The target is a DUF5678 domain-containing protein from the TACK group of archaea, and the sequence used here may be a single domain of it.

Target sequence: MNQSNQGKKRLVAIKNFDIETYRLVKTYASLEGRTVASIFEEAVSSWLESRGNYEEIRLWTGLEQAYKENFEVFRENRSIFKNHGEGYVLICDQRIIGIFSDYDEVLRNFRENCRRNALVIKLPYEKEELELGLPW

Starting design, a 71-residue minibinder: MSLREAMRKLVRISIRVLKEGKVTEEDLEEAEEIVEQAKRDNEDFDPLSVIMNLPANSRPFIEALLKRVRR

The two are predicted to dock like this:
């Protein structure tokens, strides 16, 4: 039902694009029986994949998003953690897994409950900034 | 070394490990140096949270690195 919206498509407008290049792309689109958009997507994807740091950038972007999503869960529940003593909060996949007292407990629960990277926050949390930066 | 810079460097090592399909002693030494420098330079740095956020399919690397930097 909503799967078509997961491949988000948007209008993209580009100013000052070379007209001769654009005309050639249109000609190839016609000759190959495909949309102009598909040619641009292919060319841009090829350029992205040829960057020496493409995999790094993709992982980095994913890490940023995962941290932001998990940190929002921490922030929404800050009152629960505010008076807790020492410990580690483990959050992954936008779920609070638990509060654990030591390293081995955190690692075990990460292994059992998290499919992707996790947010681990040491308590007590003393920072007052609502817009804490990503660790990267 | 800032936390951001340390994380970026560790992600690069993780990607290299994934591409190579193995974890070398050189990878672990390089990663350990990054973690130790970040610990010295950042009072709020917590190695557990940084290392745990590396890509999950590099689990052998994560576990080996955690063993080297445990307190």
């Amino acid at each position: 039902m909503n799967q078509s919206n997961q491949g988000k498509k948007r209008l993209v407008a580009i100013k000052n694009f070379d007209i001769e290049t654009y005309r050639l792309v249109k000609t190839y689109a016609s000759l190959e029986g495909r949309t102009v958009a598909s040619i641009f997507e292919e060319a841009v994807s090829s350029w992205l994949e040829s960057r020496g740091n493409y995999e790094e950038i993709r992982l980095w972007t994913g890490l940023e998003q995962a941290y932001k999503e998990n940190f929002e869960v921490f922030r929404e529940n800050r009152s629960i953690f505010k008076n807790h003593g020492e410990g580690y909060v483990l959050i992954c996949d936008q779920r609070i897994i638990g509060i654990f007292s030591d390293y081995d407990e955190v690692l075990r629960n990460f292994r059992e409950n998290c499919r992707r990277n996790a947010l681990v926050i040491k308590l007590p949390y003393e920072k007052e900034e609502l817009e804490l930066g990503l660790p990267w | 070394m800032s936390l951001r810079e340390a994380m970026r460097k560790l992600v690069r090592i993780s990607i290299r490990v994934l591409k190579e399909g193995k974890v070398t002693e050189e990878d672990l030494e390089e990663a350990e140096e990054i973690v130790e420098q970040a610990k010295r330079d950042n009072e709020d740095f917590d190695p557990l949270s940084v290392i745990m956020n590396l890509p999950a399919n590099s689990r052998p690397f994560i576990e080996a690195l955690l063993k080297r930097v445990r307190r």

The site combines two helical patches with strands and loops. On the target, one patch presents L59 and W60 beside acidic E55 and E56, and the other presents Y103, L107 and F110. The strands contribute Y88, V120 and K122, and the chain ends in P135 and W136. All structures and binding outcomes described here come from computation, and none has been measured.

## Trial 1: R8→I and P55→W

This pair scores below the starting design and is dropped. Originally, binder R8 lies against target W60, and binder P55, in a loop, rests on target L59. The variant cannot be placed reliably on the target, so its contacts offer no explanation.

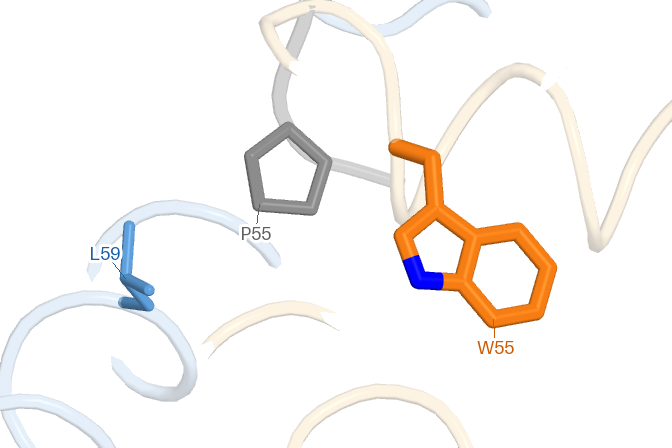
P55→W near target L59, with the variant laid onto the earlier design's pose, the old side chain gray, the new one orange and the target's residue blue. The close-ups each come from a single predicted structure, whose polar contacts are dashed; a bond that most other predictions lack is treated as absent in the text.

## Trial 2: V50→F

V50→F is predicted to stabilize the complex and is carried forward. The valine, in binder helix 3, has no lasting target contact, while phenylalanine just reaches target P135 and W136. Elsewhere, binder R4 and D46 gain salt bridges to target E64 and K122, respectively, and binder A56 gains a backbone hydrogen bond to target N117. The benefit may therefore be partly indirect.

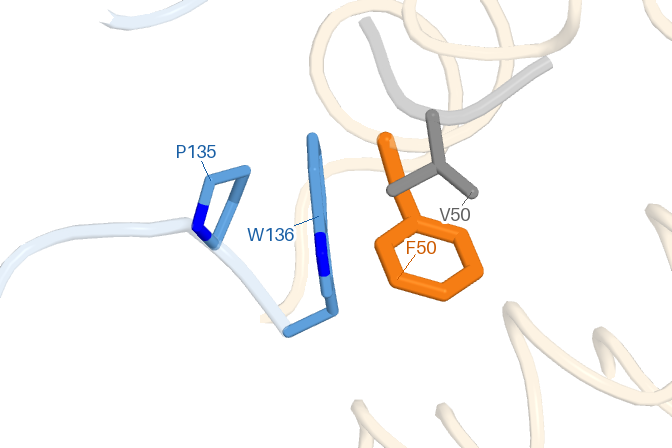
V50→F beside target P135 and W136.

## Trial 3: R59→W and L66→M

These helix 4 substitutions are expected to hurt relative to the best design so far and are not kept. Binder R59 contacts target F110 and hydrogen-bonds to the backbone of target C114. Tryptophan loses that bond and spreads over target L107, F110 and R111, while binder position 66 stays on target Y103. The salt bridge from binder E63 to target R111 disappears, as does the hydrogen bond from binder D46 to target Y88. Such losses may outweigh the added packing.

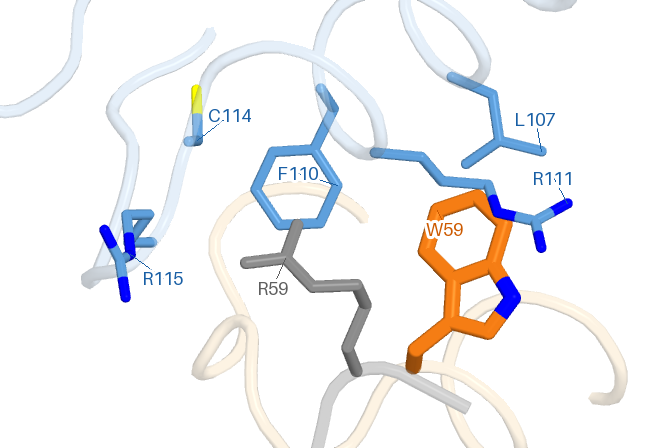
R59→W with target L107, F110, R111 and C114.

## Trial 4: D46→Y

D46→Y is predicted to weaken binding, so aspartate stays. From its binder loop, D46 hydrogen-bonds to target Y88 and forms a salt bridge with target K122. Tyrosine merely leans on that lysine. New backbone hydrogen bonds elsewhere apparently do not make up for the missing carboxylate.

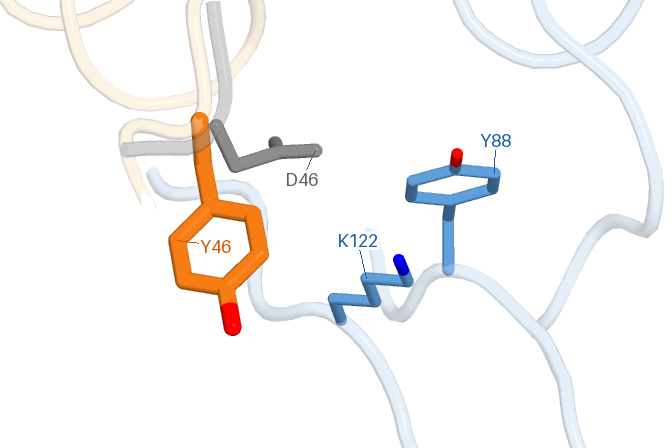
D46→Y beside target Y88 and K122.

## Trial 5: P47→V and N53→M

Together these helix 3 substitutions score above the best design so far, and both are adopted. Binder V47 grazes target Y103, where proline had no steady contact. Binder M53 keeps asparagine's contact with target P135 and adds target Y67 and W136. A flexible nonpolar chain plausibly suits these rings, though the trial does not separate the two substitutions.

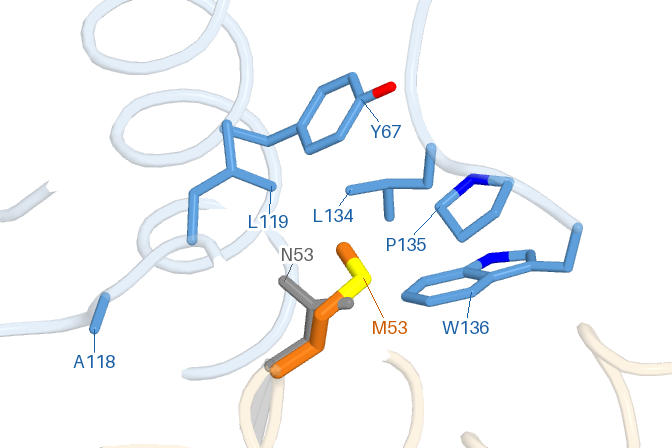
N53→M among target Y67, P135 and W136.

## Trial 6: R4→N and L54→V

This variant is predicted to destabilize the complex severely and is discarded. In helix 1, binder R4 lies against target W136, whereas asparagine meets target L132 instead. Binder L3 and M7 also lose W136. Binder loop residue L54 only brushes target L63 and N117, and valine keeps just the latter touch. Helix 1 parting from W136 is a likely cause, but L54→V may contribute.

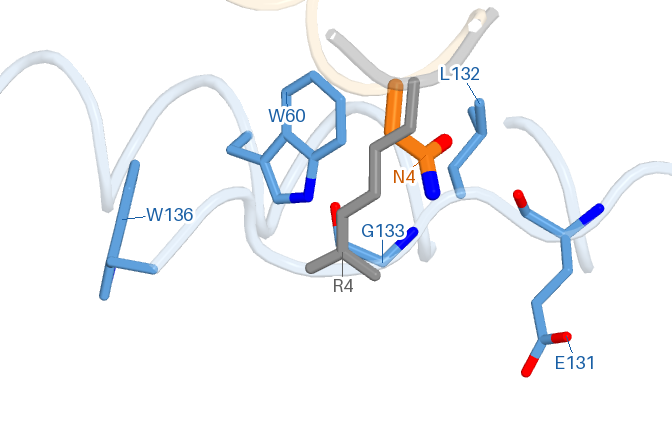
R4→N with target W60, L132 and W136.

## Trial 7: I15→A and N57→E

The pair is predicted to strengthen binding, and both substitutions are carried forward. In helix 1, binder A15 retains isoleucine's contacts with target E55 and E56 but gives up target L59. Binder loop residue E57 now rests on that leucine, which asparagine only skimmed. The longer side chain may take over where the shorter one withdraws, but neither can be credited alone.

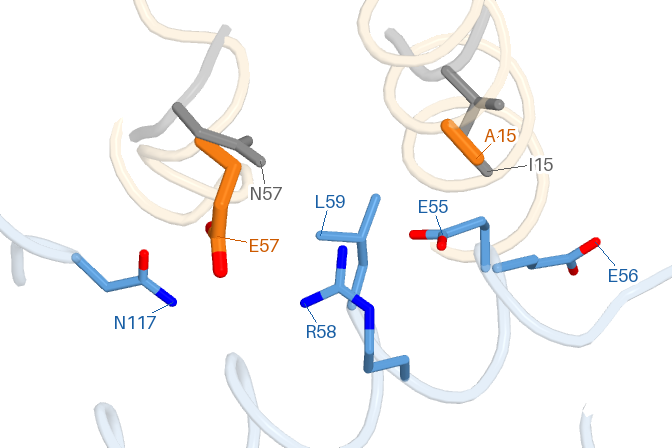
I15→A and N57→E with target E55, E56 and L59.

## Trial 8: D46→M

D46→M scores below the best design so far and is set aside. Methionine finds no stable partner, forfeiting aspartate's bonds to target Y88 and K122. Binder L48 also leaves target Y88, V106 and V120, while binder F45 moves onto target Y88 and Y103. This suggests that the aspartate helps position its neighbors.

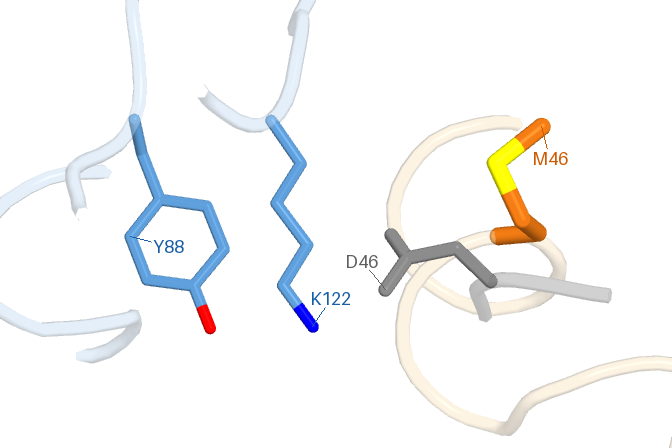
D46→M near target Y88 and K122.

## Trial 9: R70→T

R70→T leaves predicted binding about the same and is not adopted. Near the binder's C-terminus, threonine keeps arginine's contact with target Y103 but loses the salt bridge to target D104. That bridge seems dispensable, although a new one between binder R8 and target E56 could mask a cost.

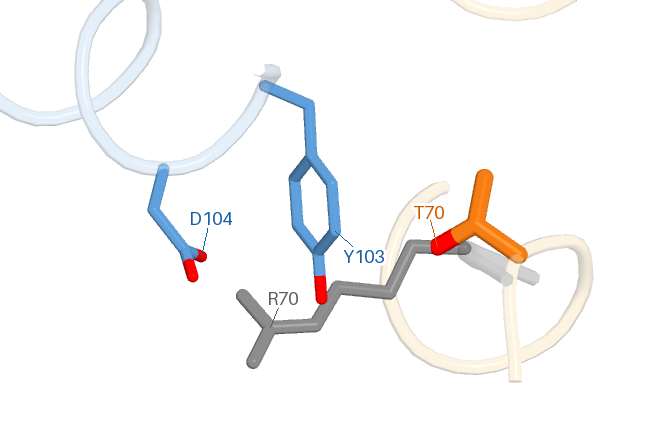
R70→T beside target Y103 and D104.

## Trial 10: D46→W and R59→W

The two tryptophans are expected to hurt greatly, and neither is kept. Binder W46 trades target Y88 and K122 for Y125 and K127. Binder W59 contacts target F110 and R111 without arginine's bond to target C114. The binder shifts, and its L48 loses the same contacts as with D46→M. Both positions give up polar bonds, and the costs may compound.

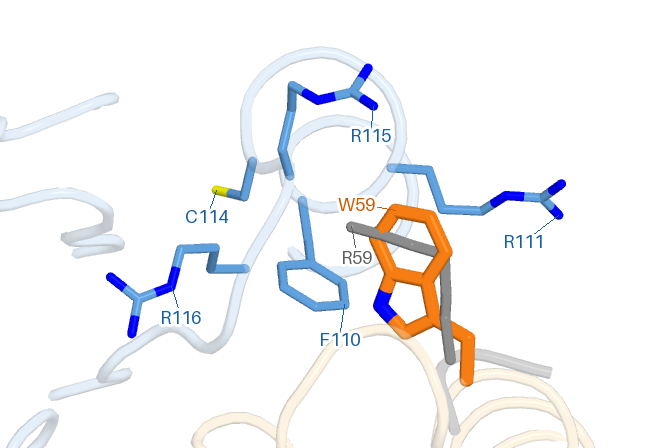
R59→W with target F110, R111 and C114.

## Trial 11: R8→F and E63→Y

This variant scores about level with the best design so far, which stands. Binder F8 keeps arginine's contact with target W60 and adds target I57. In helix 4, binder Y63 replaces glutamate's salt bridge to target R111 with packing against that residue and target F110. Either both exchanges are neutral or their effects cancel.

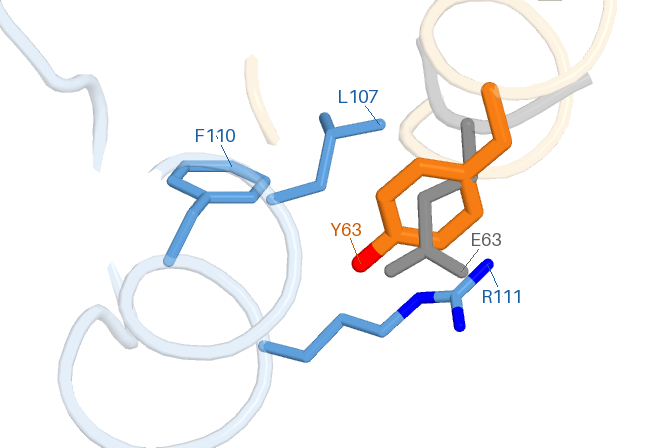
E63→Y near target L107, F110 and R111.

## Trial 12: R8→V and M52→W

These substitutions are predicted to weaken binding sharply and are dropped. Binder position 8 still touches target W60. In helix 3, binder M52 sits on target F110 and V120, and tryptophan additionally reaches target Y103, V106 and L107. However, binder D46 loses its bonds to target Y88 and K122. The large ring may wedge this region apart, though R8→V could share the cost.

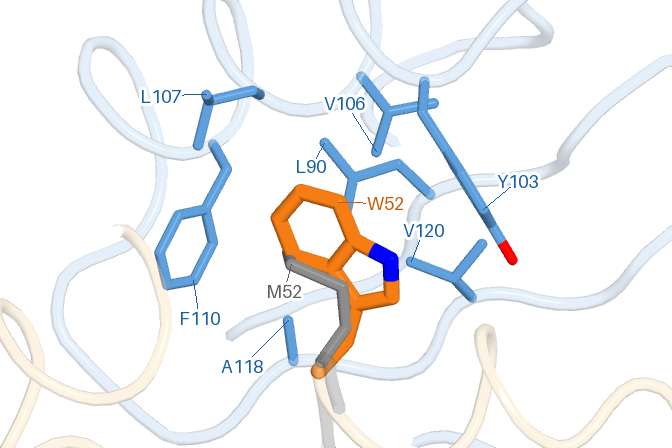
M52→W among target Y103, V106, L107, F110 and V120.

## Trial 13: M7→W and V11→W

This helix 1 pair scores far below the best design so far and is rejected. Binder W7 keeps methionine's contacts with target W60 and L63 but swaps target W136 for L132. Binder W11 adds target L63 and P135 to valine's partners, L59 and W60. Further along, binder R12 and A15 lose their packing on the target's acidic patch, suggesting that the combined bulk unseats the helix.

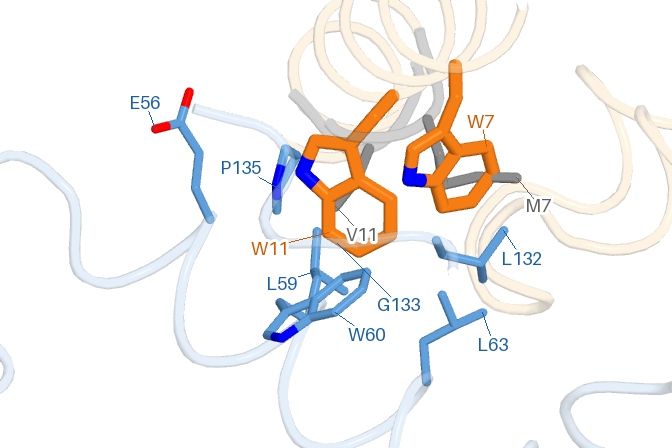
V11→W and M7→W with target L59, W60, L63, L132 and P135.

## Trial 14: L18→F and R59→A

The pair is expected to make little difference and is not carried forward. In helix 1, binder F18 settles against target E55, where leucine lightly touched target E55, R58 and L59. Binder A59 loses the hydrogen bond to target C114 and most contact with target F110. That bond thus appears optional, so the earlier R59→W variants may have suffered from bulk or from their accompanying substitutions.

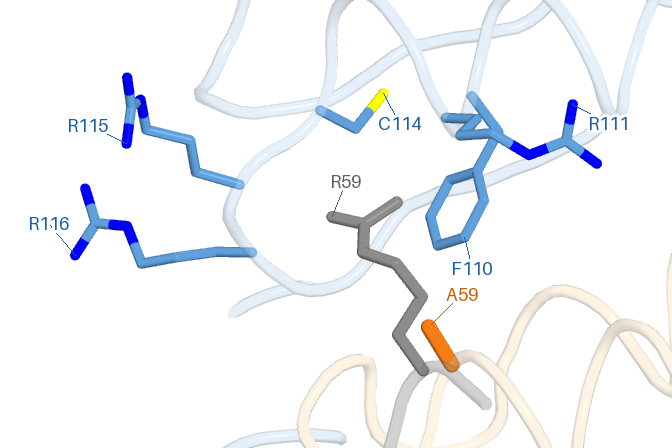
R59→A near target F110 and C114.

## Trial 15: M52→K

M52→K is predicted to destabilize the complex, so methionine stays. Lysine touches the same target residues, F110 and V120, so the contacts alone do not explain the result. The likely cost is placing a charge against a nonpolar surface with no acidic partner.

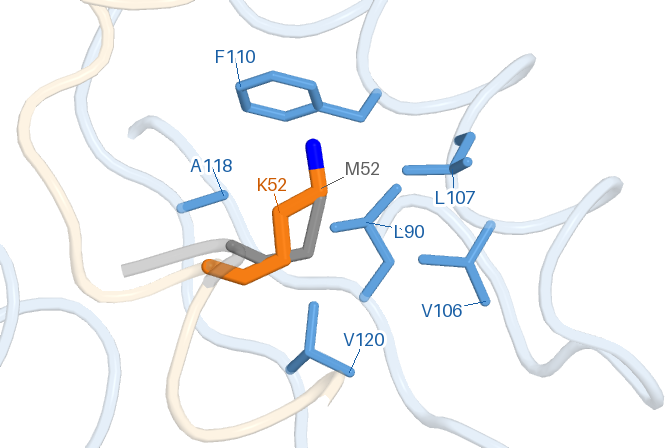
M52→K beside target F110 and V120.

## Trial 16: A56→N and R70→Y

These loop substitutions score about the same as the best design so far and are not adopted. Binder N56 keeps alanine's contacts with target R116 and N117 and adds a hydrogen bond to the backbone of target R115. Binder Y70 stays on target Y103 without the salt bridge to target D104. Since R70→T also loses that bridge without apparent cost, the new hydrogen bond probably adds little.

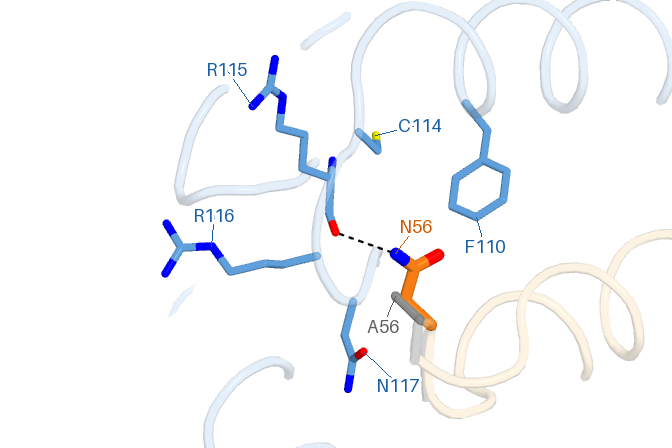
A56→N with target R115, R116 and N117.

## The overall best design

The best design carries I15→A, P47→V, V50→F, N53→M and N57→E. It scores far above the start, and its interface is predicted with confidence.

Final sequence: MSLREAMRKLVRISARVLKEGKVTEEDLEEAEEIVEQAKRDNEDFDVLSFIMMLPAESRPFIEALLKRVRR

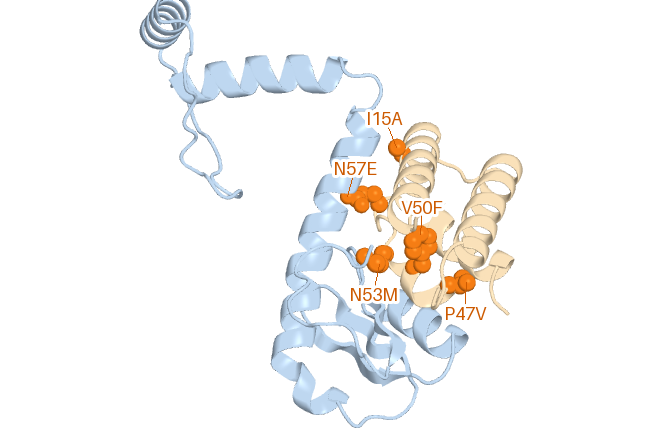
The whole final complex, with the target pale blue, the binder pale orange and the side chains that differ from the start as orange spheres.

The predictions favor aspartate at binder position 46, pairing with target Y88 and K122, next to a nonpolar center where binder L48 and M52 cover target Y103, V106, F110 and V120. They favor phenylalanine at binder position 50, near target P135 and W136. Methionine at binder position 53 reaches the same target residues and is favored together with binder V47, just as binder A15 and E57 are favored as a pair. In helix 1, the long R4 and the moderately sized nonpolar M7 and V11 of the binder cover target L59, W60, L63 and W136.

Binder positions 8, 18, 56, 59, 63 and 70 appear more tolerant, though only position 70 is tested alone. The predictions disfavor replacing the carboxylate of binder D46 with a nonpolar or aromatic group, or putting lysine at position 52. With less certainty, because the evidence comes from pairs, they also disfavor shortening binder R4 and crowding positions 7, 11 or 52 with tryptophan, whose extra contacts come with losses elsewhere.